Biochemist: The target is UPF0473 protein LAF_0524 from Limosilactobacillus fermentum: MSEQTPRDDGEIFTLVDEAGNEELYKEAMRFQSPETGKWYICLYPLDEENDEEVGIQAFAFEEPTSEEDELELLPIENDAEWEMVQEVLNTFIDDDGNFNA

The starting antibody Fv, numbered sequentially along each chain, is: VH: EVQLVESGGGLVQPGGSLRLSCAASGFTFKRRLMNWVRQAPGKGLEWVGEIESKANGYTTHYAESVKGRFTISRDDSKNSLYLQMNSLKTEDTAVYYCARGKSKGYIWIPKPGVKYPWGQGTTVTVSS VL: DIVMTQTPLSLSVTPGQPASISCKSSQSLVYNKKNTKLNWVLQKPGQSPQRLIYEASKRVSGVPDRFSGSGSGTDFTLKISRVEAEDVGVYYCMQDLTPWTFGQGTKLEIK

Here is the predicted structure of the unmutated complex.
Amino acid sequence: MSEQTPRDDGEIFTLVDEAGNEELYKEAMRFQSPETGKWYICLYPLDEENDEEVGIQAFAFEEPTSEEDELELLPIENDAEWEMVQEVLNTFIDDDGNFNA
Amino acid sequence: EVQLVESGGGLVQPGGSLRLSCAASGFTFKRRLMNWVRQAPGKGLEWVGEIESKANGYTTHYAESVKGRFTISRDDSKNSLYLQMNSLKTEDTAVYYCARGKSKGYIWIPKPGVKYPWGQGTTVTVSS
Amino acid sequence: DIVMTQTPLSLSVTPGQPASISCKSSQSLVYNKKNTKLNWVLQKPGQSPQRLIYEASKRVSGVPDRFSGSGSGTDFTLKISRVEAEDVGVYYCMQDLTPWTFGQGTKLEIK
């Protein structure tokens, strides 16, 4: 088990912080950028699912080469990349705050 | 339902100290930036300061009028926000509110039922 | 700090008539080319403040549709299409792009 290799239980991911704490996240959406070729995934903490608003965290990832490979989430450290992900996410949010994925 | 309940207000002499509390419920407190806002009698709303989530290092910022005298802290295990007020002045007389903010580094998506409520406030009177 | 300037500071309005409040910011409130960090807050007599509008134009849940917000960049307007007796109070614009700052408030009264 790696710190940033989440277990894929359908829509649920387990992330491990630097202190070793495990937190459950739910997938809001994923997409591939035609400009970078990279895949991105947007997650929110499962314990916020019923909150009146949710804070989305985004990661890059590489597609697994087989079904047995775990999905490895990578940080987005480039500001322009972060802004692009925000723009894409905002395009998929409808007037009611729902995702159109 | 999101609720914020301020407490700890009272009468204090200039130069004194007072500690305010804000009890939060109905949302994931530990992930939210929190604000203190005050309103002097007959005056407008004035931001006092903020404290970030643990993930953002509990970073604080203060209005110039209170910097060095007020300290914001939080206890995420108790869903509680605090304002320690030292060296109080008559100008600090106000109703004090806590309010939920948005931590940096996230894309915040409101749901249709969002209200962004304020608490009822707690009154601080600084008088000779 | 981002300075928020409201006009007028006081309004008297006959019930059923429209009202309009202007708010100008010292800097653009647009975040990431899309989100506008401008809010309208109402404080009714004897009550805590309540948010009416967020993101310049989106109504908070339960706010009547006679309230509408508009504007972008640095110039913003709150309109009440038909003022009712329960609309009396003080209206504040507030920015949340940086640490919050408020306009001076506009007191709305019924003639």

Every structure and binding effect we discuss is computed rather than measured.

What does heavy W108L+V114W do?

Structural biologist: Both positions are in CDR-H3, where heavy Trp108 lies against target Glu53, Val54 and Gly55, and heavy Val114 against target Glu52. The pair is predicted to weaken binding greatly. No reliable placement on the target emerges, and the blame could lie with either change or both.

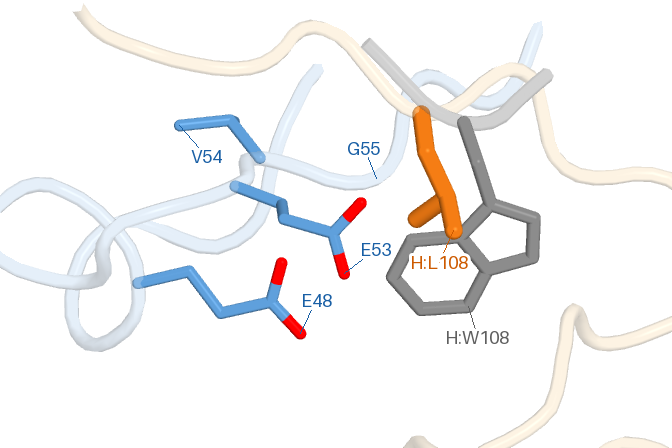
Heavy W108L is shown near target Glu53, Val54 and Gly55, with the old side chain gray, the new one orange and target residues blue. The close-ups each come from a single predicted structure, whose polar contacts are dashed; the text counts only contacts that most of the models share.

Biochemist: And heavy W108N alone?

Structural biologist: This replaces the same tryptophan over target Glu53 to Gly55. The variant is far inferior by the score and has no trustworthy bound structure. Glycine leaves the target backbone exposed, and a flat ring probably covers it better than a small amide can.

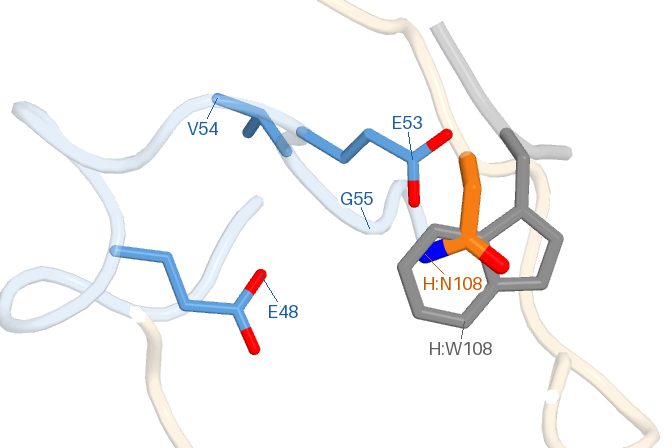
Heavy W108N is shown with target Glu48, Glu53, Val54 and Gly55.

Biochemist: What about heavy G105N, earlier in that loop?

Structural biologist: Heavy Gly105 only grazes target Ile56 and Trp82. Predicted binding is about the same, so the start remains the working design. The asparagine rests on target Trp82, but contacts with target Glu52 are lost elsewhere, perhaps cancelling any benefit.

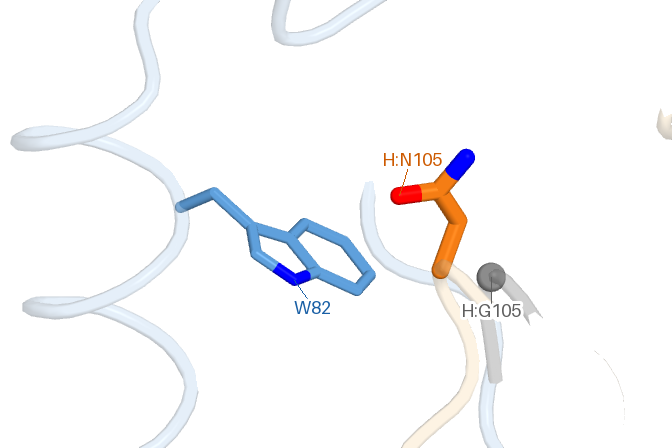
Heavy G105N is shown beside target Trp82.

Biochemist: How does heavy R32H+I109H fare?

Structural biologist: Heavy Arg32, in CDR-H1, forms a salt bridge with target Glu53. Heavy Ile109 pairs backbones with target Val54 and touches target Ile93, Gly97 and Phe99. This variant is less likely to bind, by the model. Heavy His109 keeps those contacts and adds a hydrogen bond to the backbone of target Gly97, while heavy His32 hardly reaches target Glu53. The cost may be the lost salt bridge, a polar ring in a hydrophobic patch, or both.

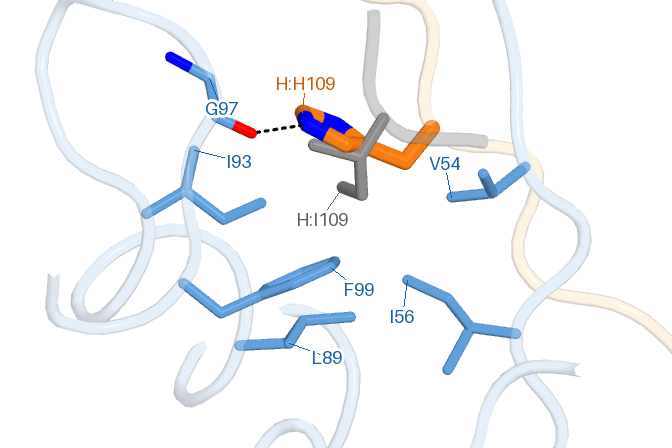
Heavy I109H is shown among target Val54, Ile93, Gly97 and Phe99.

Biochemist: What happens with heavy P110K?

Structural biologist: Heavy Pro110 just brushes target Glu52, Glu53, Asp96 and Gly97. The change is predicted to diminish binding sharply. The lysine gains a salt bridge with target Glu53, so its own contacts don't explain the drop. Proline restricts the backbone and may be holding CDR-H3 in shape.

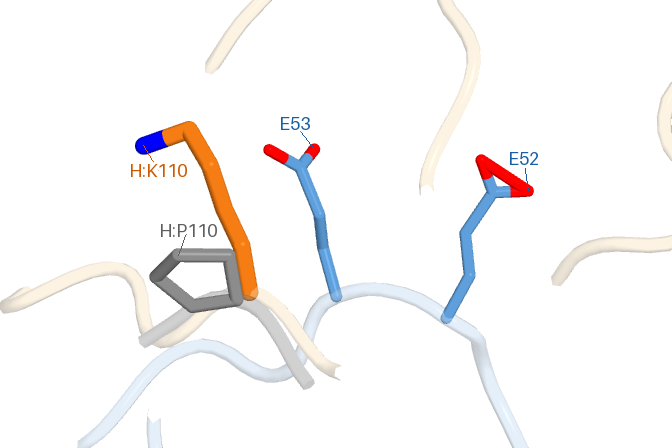
Heavy P110K is shown with target Glu52 and Glu53.

Biochemist: And light K34G?

Structural biologist: Light Lys34, in CDR-L1, leans on target Asn90 and hydrogen-bonds to its backbone. The variant is about level by the score and is not kept. Glycine makes no lasting contact, while light Tyr31 gains a hydrogen bond to target Trp82. The lysine's contribution seems small or replaceable.

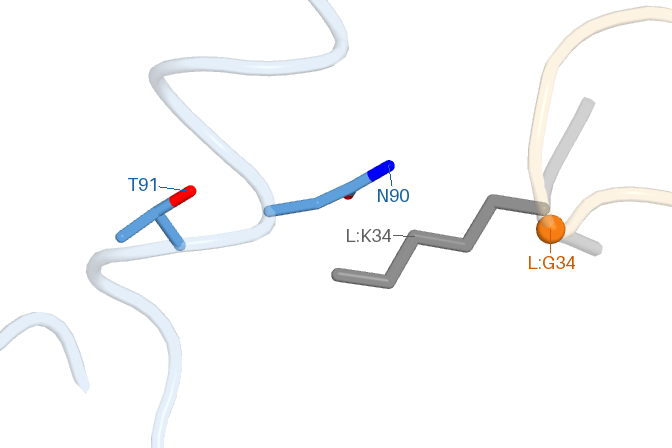
Light K34G is shown near target Asn90 and Thr91.

Biochemist: What does heavy W108H give?

Structural biologist: Here again is the tryptophan covering target Glu53, Val54 and Gly55. Predicted binding hardly moves, and tryptophan stays. Histidine packs only against target Glu53, yet that appears sufficient. Set beside the asparagine result, this suggests that an aromatic ring matters more than tryptophan's full size.

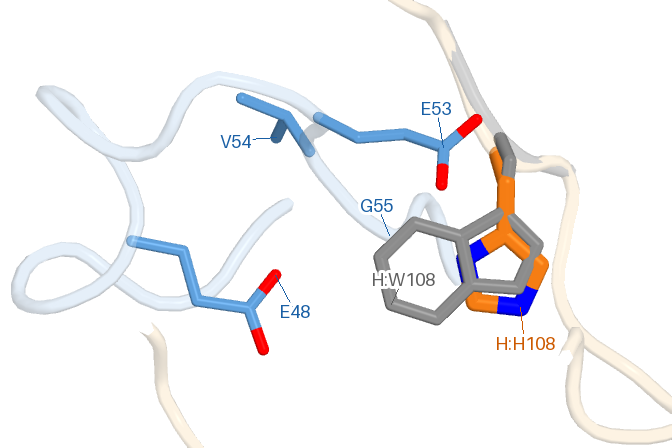
Heavy W108H is shown against target Glu53, Val54 and Gly55.

Biochemist: How about heavy P112K?

Structural biologist: Heavy Pro112, in CDR-H3, sits against target Asp96. By the model, the variant is about as likely to bind, so it is set aside. The lysine only skims target Asp96 and Asn98. Its charge finds no steady partner, which may be why it adds nothing.

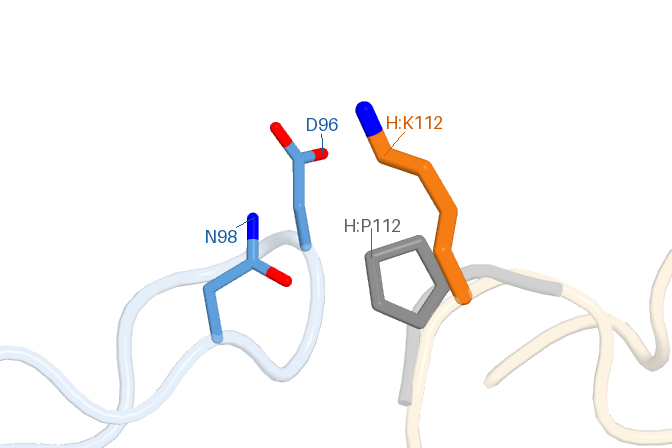
Heavy P112K is shown with target Asp96 and Asn98.

Biochemist: And heavy R32N+I109D?

Structural biologist: These replace the arginine paired with target Glu53 and the isoleucine against target Ile93, Gly97 and Phe99. The variant is far less likely to bind, by the model, and no dependable complex forms. A carboxylate facing a hydrophobic patch on an acidic target is plausibly costly, but its effect cannot be separated from losing the arginine.

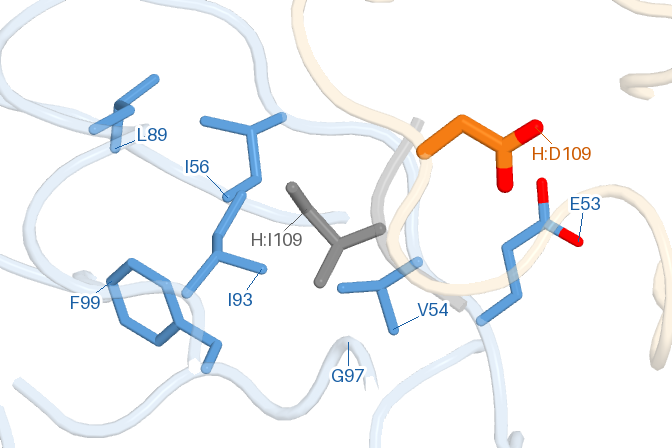
Heavy I109D is shown among target Val54, Ile56, Ile93 and Phe99.

Biochemist: What comes of heavy I109V + light N32S?

Structural biologist: Heavy Ile109 occupies that same hydrophobic patch, and light Asn32, in CDR-L1, touches target Gln86. The pair is predicted to strengthen binding and becomes the working design. Heavy Val109 keeps the backbone bond to target Val54 and the packing against target Ile93, while light Ser32 scarcely meets target Gln86 and Asn90. The contacts thin out, so they don't account for the gain.

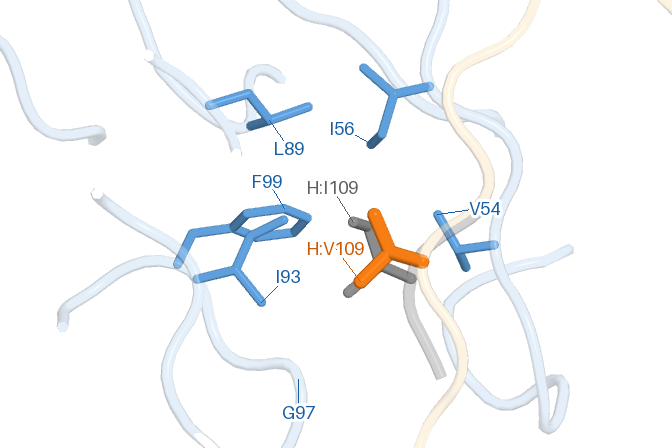
Heavy I109V is shown with target Val54, Ile93, Gly97 and Phe99.

Biochemist: What if heavy V109I puts the isoleucine back?

Structural biologist: Heavy Val109 holds target Val54 through its backbone and target Ile93 through packing. The reversal is roughly equal by the score, so valine stays. Isoleucine makes the same contacts. Either branched side chain seems to serve, which points to light N32S as the likelier source of the previous gain.

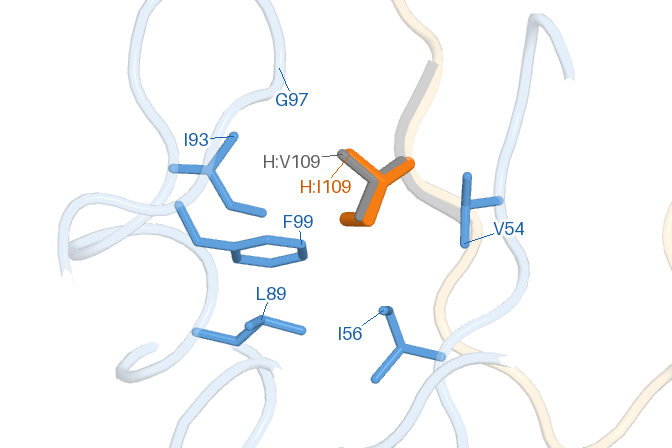
Heavy V109I is shown near target Val54, Ile56 and Ile93.

Biochemist: What about heavy Y116F?

Structural biologist: Heavy Tyr116, near the end of CDR-H3, both packs against and hydrogen-bonds to target Glu53. The change is predicted to weaken binding. Phenylalanine lacks the hydroxyl, loses the bond and keeps only a glancing contact. The hydroxyl probably anchors the ring at this glutamate.

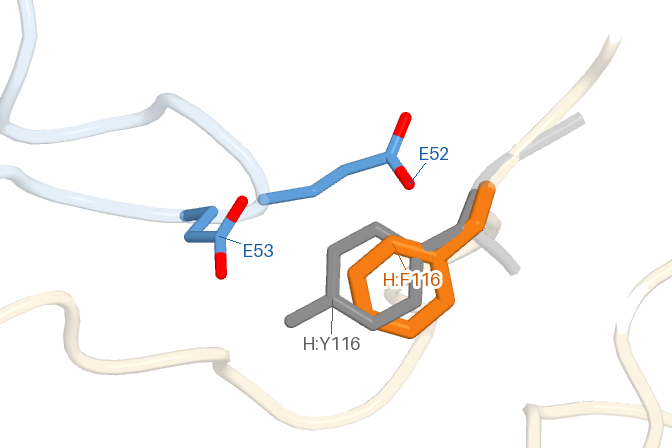
Heavy Y116F is shown beside target Glu52 and Glu53.

Biochemist: And heavy K102N+Y106E?

Structural biologist: In CDR-H3, heavy Lys102 makes a salt bridge with target Glu53, and heavy Tyr106 lies over target Gly55 and Gln57. Together the changes are predicted to diminish binding greatly. The asparagine loses the salt bridge, and the new glutamate hydrogen-bonds to target Gln57 but leaves target Gly55. Both make the loop more negative against an acidic surface, a likely penalty, though neither is isolated.

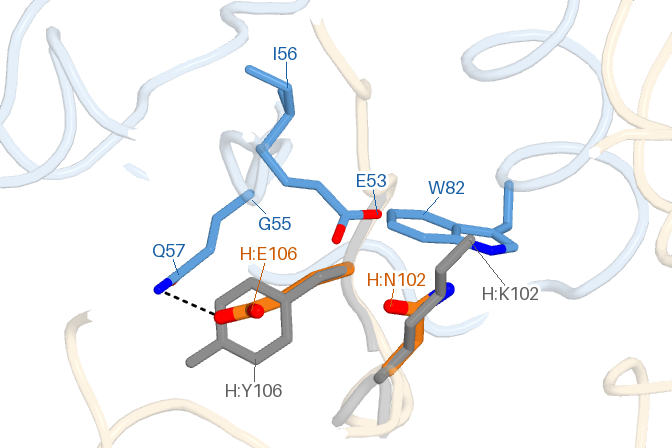
Heavy K102N+Y106E is shown with target Glu53, Gly55 and Gln57.

Biochemist: What does heavy A55S do?

Structural biologist: Heavy Ala55, in CDR-H2, has no persistent contact with the target. Predicted binding is essentially unchanged, and alanine stays. Serine finds no partner either, as expected for a position outside the interface.

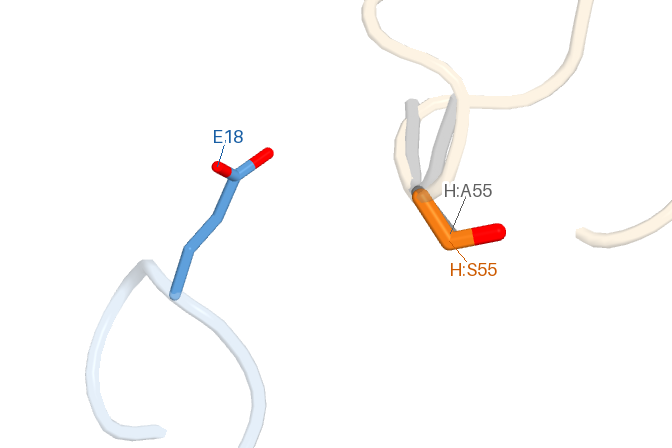
Heavy A55S is shown with target Glu18.

Biochemist: How does heavy G105I + light S32E turn out?

Structural biologist: Heavy Gly105 lightly touches target Ile56 and Trp82, as light Ser32 does target Gln86 and Asn90. By the score, this variant is far inferior, with no convincing docked arrangement. Branched isoleucine may crowd a spot that accepts asparagine, or glutamate may be repelled by the acidic target helix. Either could be responsible.

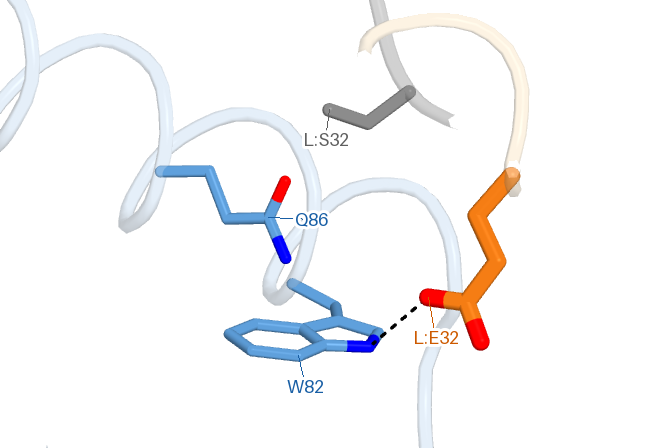
Light S32E is shown near target Trp82 and Gln86, with the old binder laid onto the new pose.

Biochemist: And heavy T28K?

Structural biologist: Heavy Thr28, in CDR-H1, rests on target Glu48 and hydrogen-bonds to target Asp51 through both backbone and side chain. The change is predicted to weaken binding severely. Lysine instead reaches target Pro45 and Asp47, and heavy Arg31 loses its salt bridges to target Glu23 and Asp47. The short threonine seems to position this loop in a way that extra charge cannot replace.

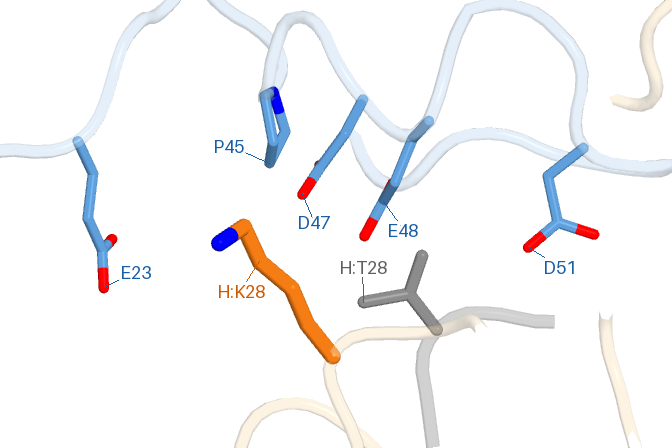
Heavy T28K is shown among target Pro45, Asp47, Glu48 and Asp51.

Biochemist: What about light K33H?

Structural biologist: Light Lys33, in CDR-L1, lies against target Glu87. The variant is comparable by the score and is not carried forward. Histidine keeps that packing and adds a backbone hydrogen bond to the same residue, suggesting that a full positive charge is unnecessary here.

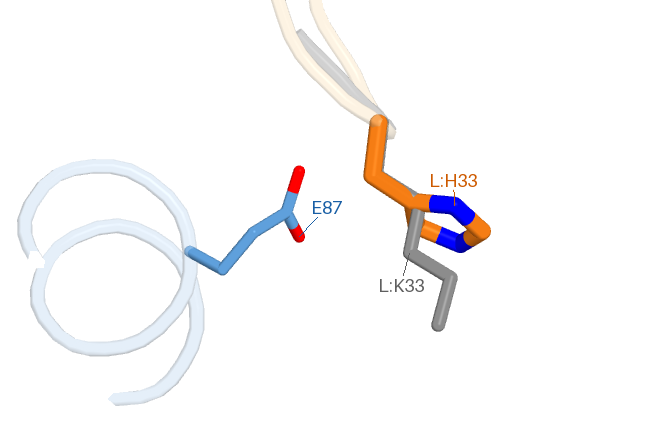
Light K33H is shown beside target Glu87.

Biochemist: What happens with heavy Y106W?

Structural biologist: Heavy Tyr106 covers target Gly55 and Gln57. The change is predicted to boost binding slightly and joins the working design. Tryptophan keeps both contacts and extends to target Tyr25, Pro45 and Ile56, while the backbone of heavy Gly105 gains a hydrogen bond to target Gln57. The larger ring probably covers more of the target's strand surface.

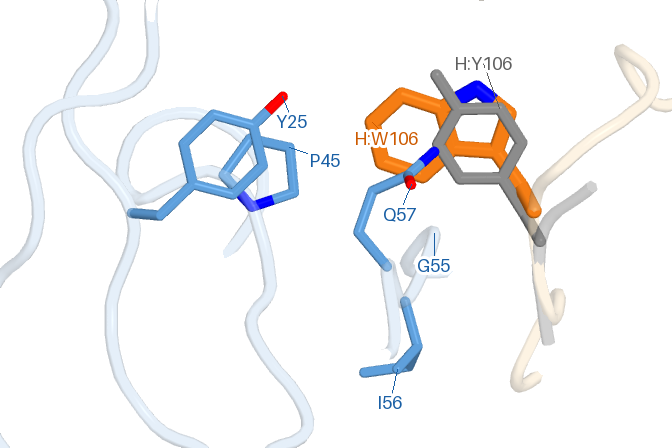
Heavy Y106W is shown with target Tyr25, Pro45, Gly55, Ile56 and Gln57.

Biochemist: And heavy P112A?

Structural biologist: Heavy Pro112 still rests on target Asp96. This variant is superior by the score and becomes the working design. Alanine instead packs against target Glu52 and forms a backbone-to-backbone hydrogen bond with it. Replacing proline frees the backbone and supplies an amide hydrogen. Lysine offers that too without a predicted gain, so alanine's small size or the intervening changes probably matter as well.

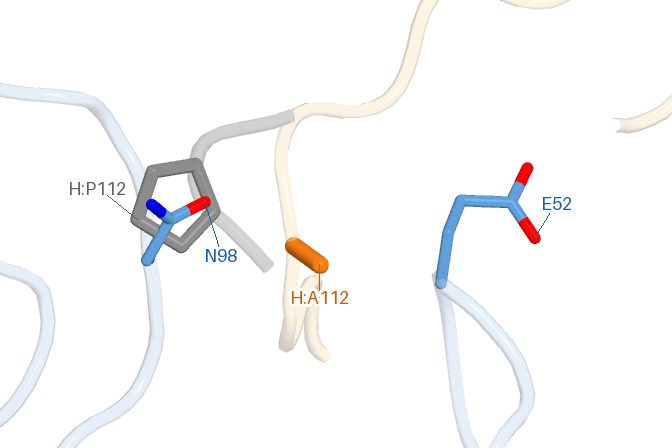
Heavy P112A is shown near target Glu52 and Asn98, with the old binder laid onto the new pose.

Biochemist: Which design is best overall?

Structural biologist: It carries heavy Y106W+I109V+P112A and light N32S. It is far superior to the start by the score, with a confidently predicted interface. Its sequence is: VH: EVQLVESGGGLVQPGGSLRLSCAASGFTFKRRLMNWVRQAPGKGLEWVGEIESKANGYTTHYAESVKGRFTISRDDSKNSLYLQMNSLKTEDTAVYYCARGKSKGWIWVPKAGVKYPWGQGTTVTVSS VL: DIVMTQTPLSLSVTPGQPASISCKSSQSLVYSKKNTKLNWVLQKPGQSPQRLIYEASKRVSGVPDRFSGSGSGTDFTLKISRVEAEDVGVYYCMQDLTPWTFGQGTKLEIK

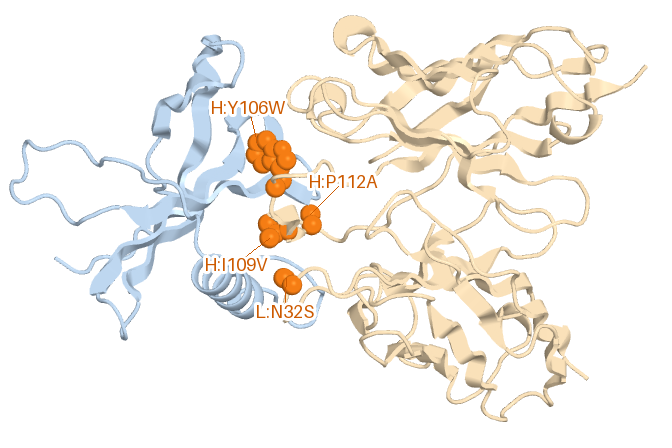
The whole final complex is shown with the target pale blue, the binder pale orange and side chains that differ from the start as orange spheres.

Biochemist: So what does this target want from a binder?

Structural biologist: The predictions favor a CDR-H3 that pairs its backbone with target Glu52, Val54 and Ile56. Along it, they favor aromatic rings at heavy 106 and 108, valine or isoleucine at heavy 109, proline at heavy 110 and a small alanine at heavy 112. In the modelled complex, heavy Arg32, Arg100, Lys102 and the Tyr116 hydroxyl surround target Glu53, while heavy Thr28 and Arg31 hold the acidic stretch from target Asp47 to Asp51. A small serine at light 32 appears to suit the helix at target Gln86.

The predictions disfavor a small amide at heavy 108 and losing the hydroxyl at heavy 116. Acidic replacements at the interface also look risky, although each comes paired with another change. Positive charge is no general remedy, since lysine at heavy 28 or 110 gains a salt bridge yet is predicted to weaken binding greatly.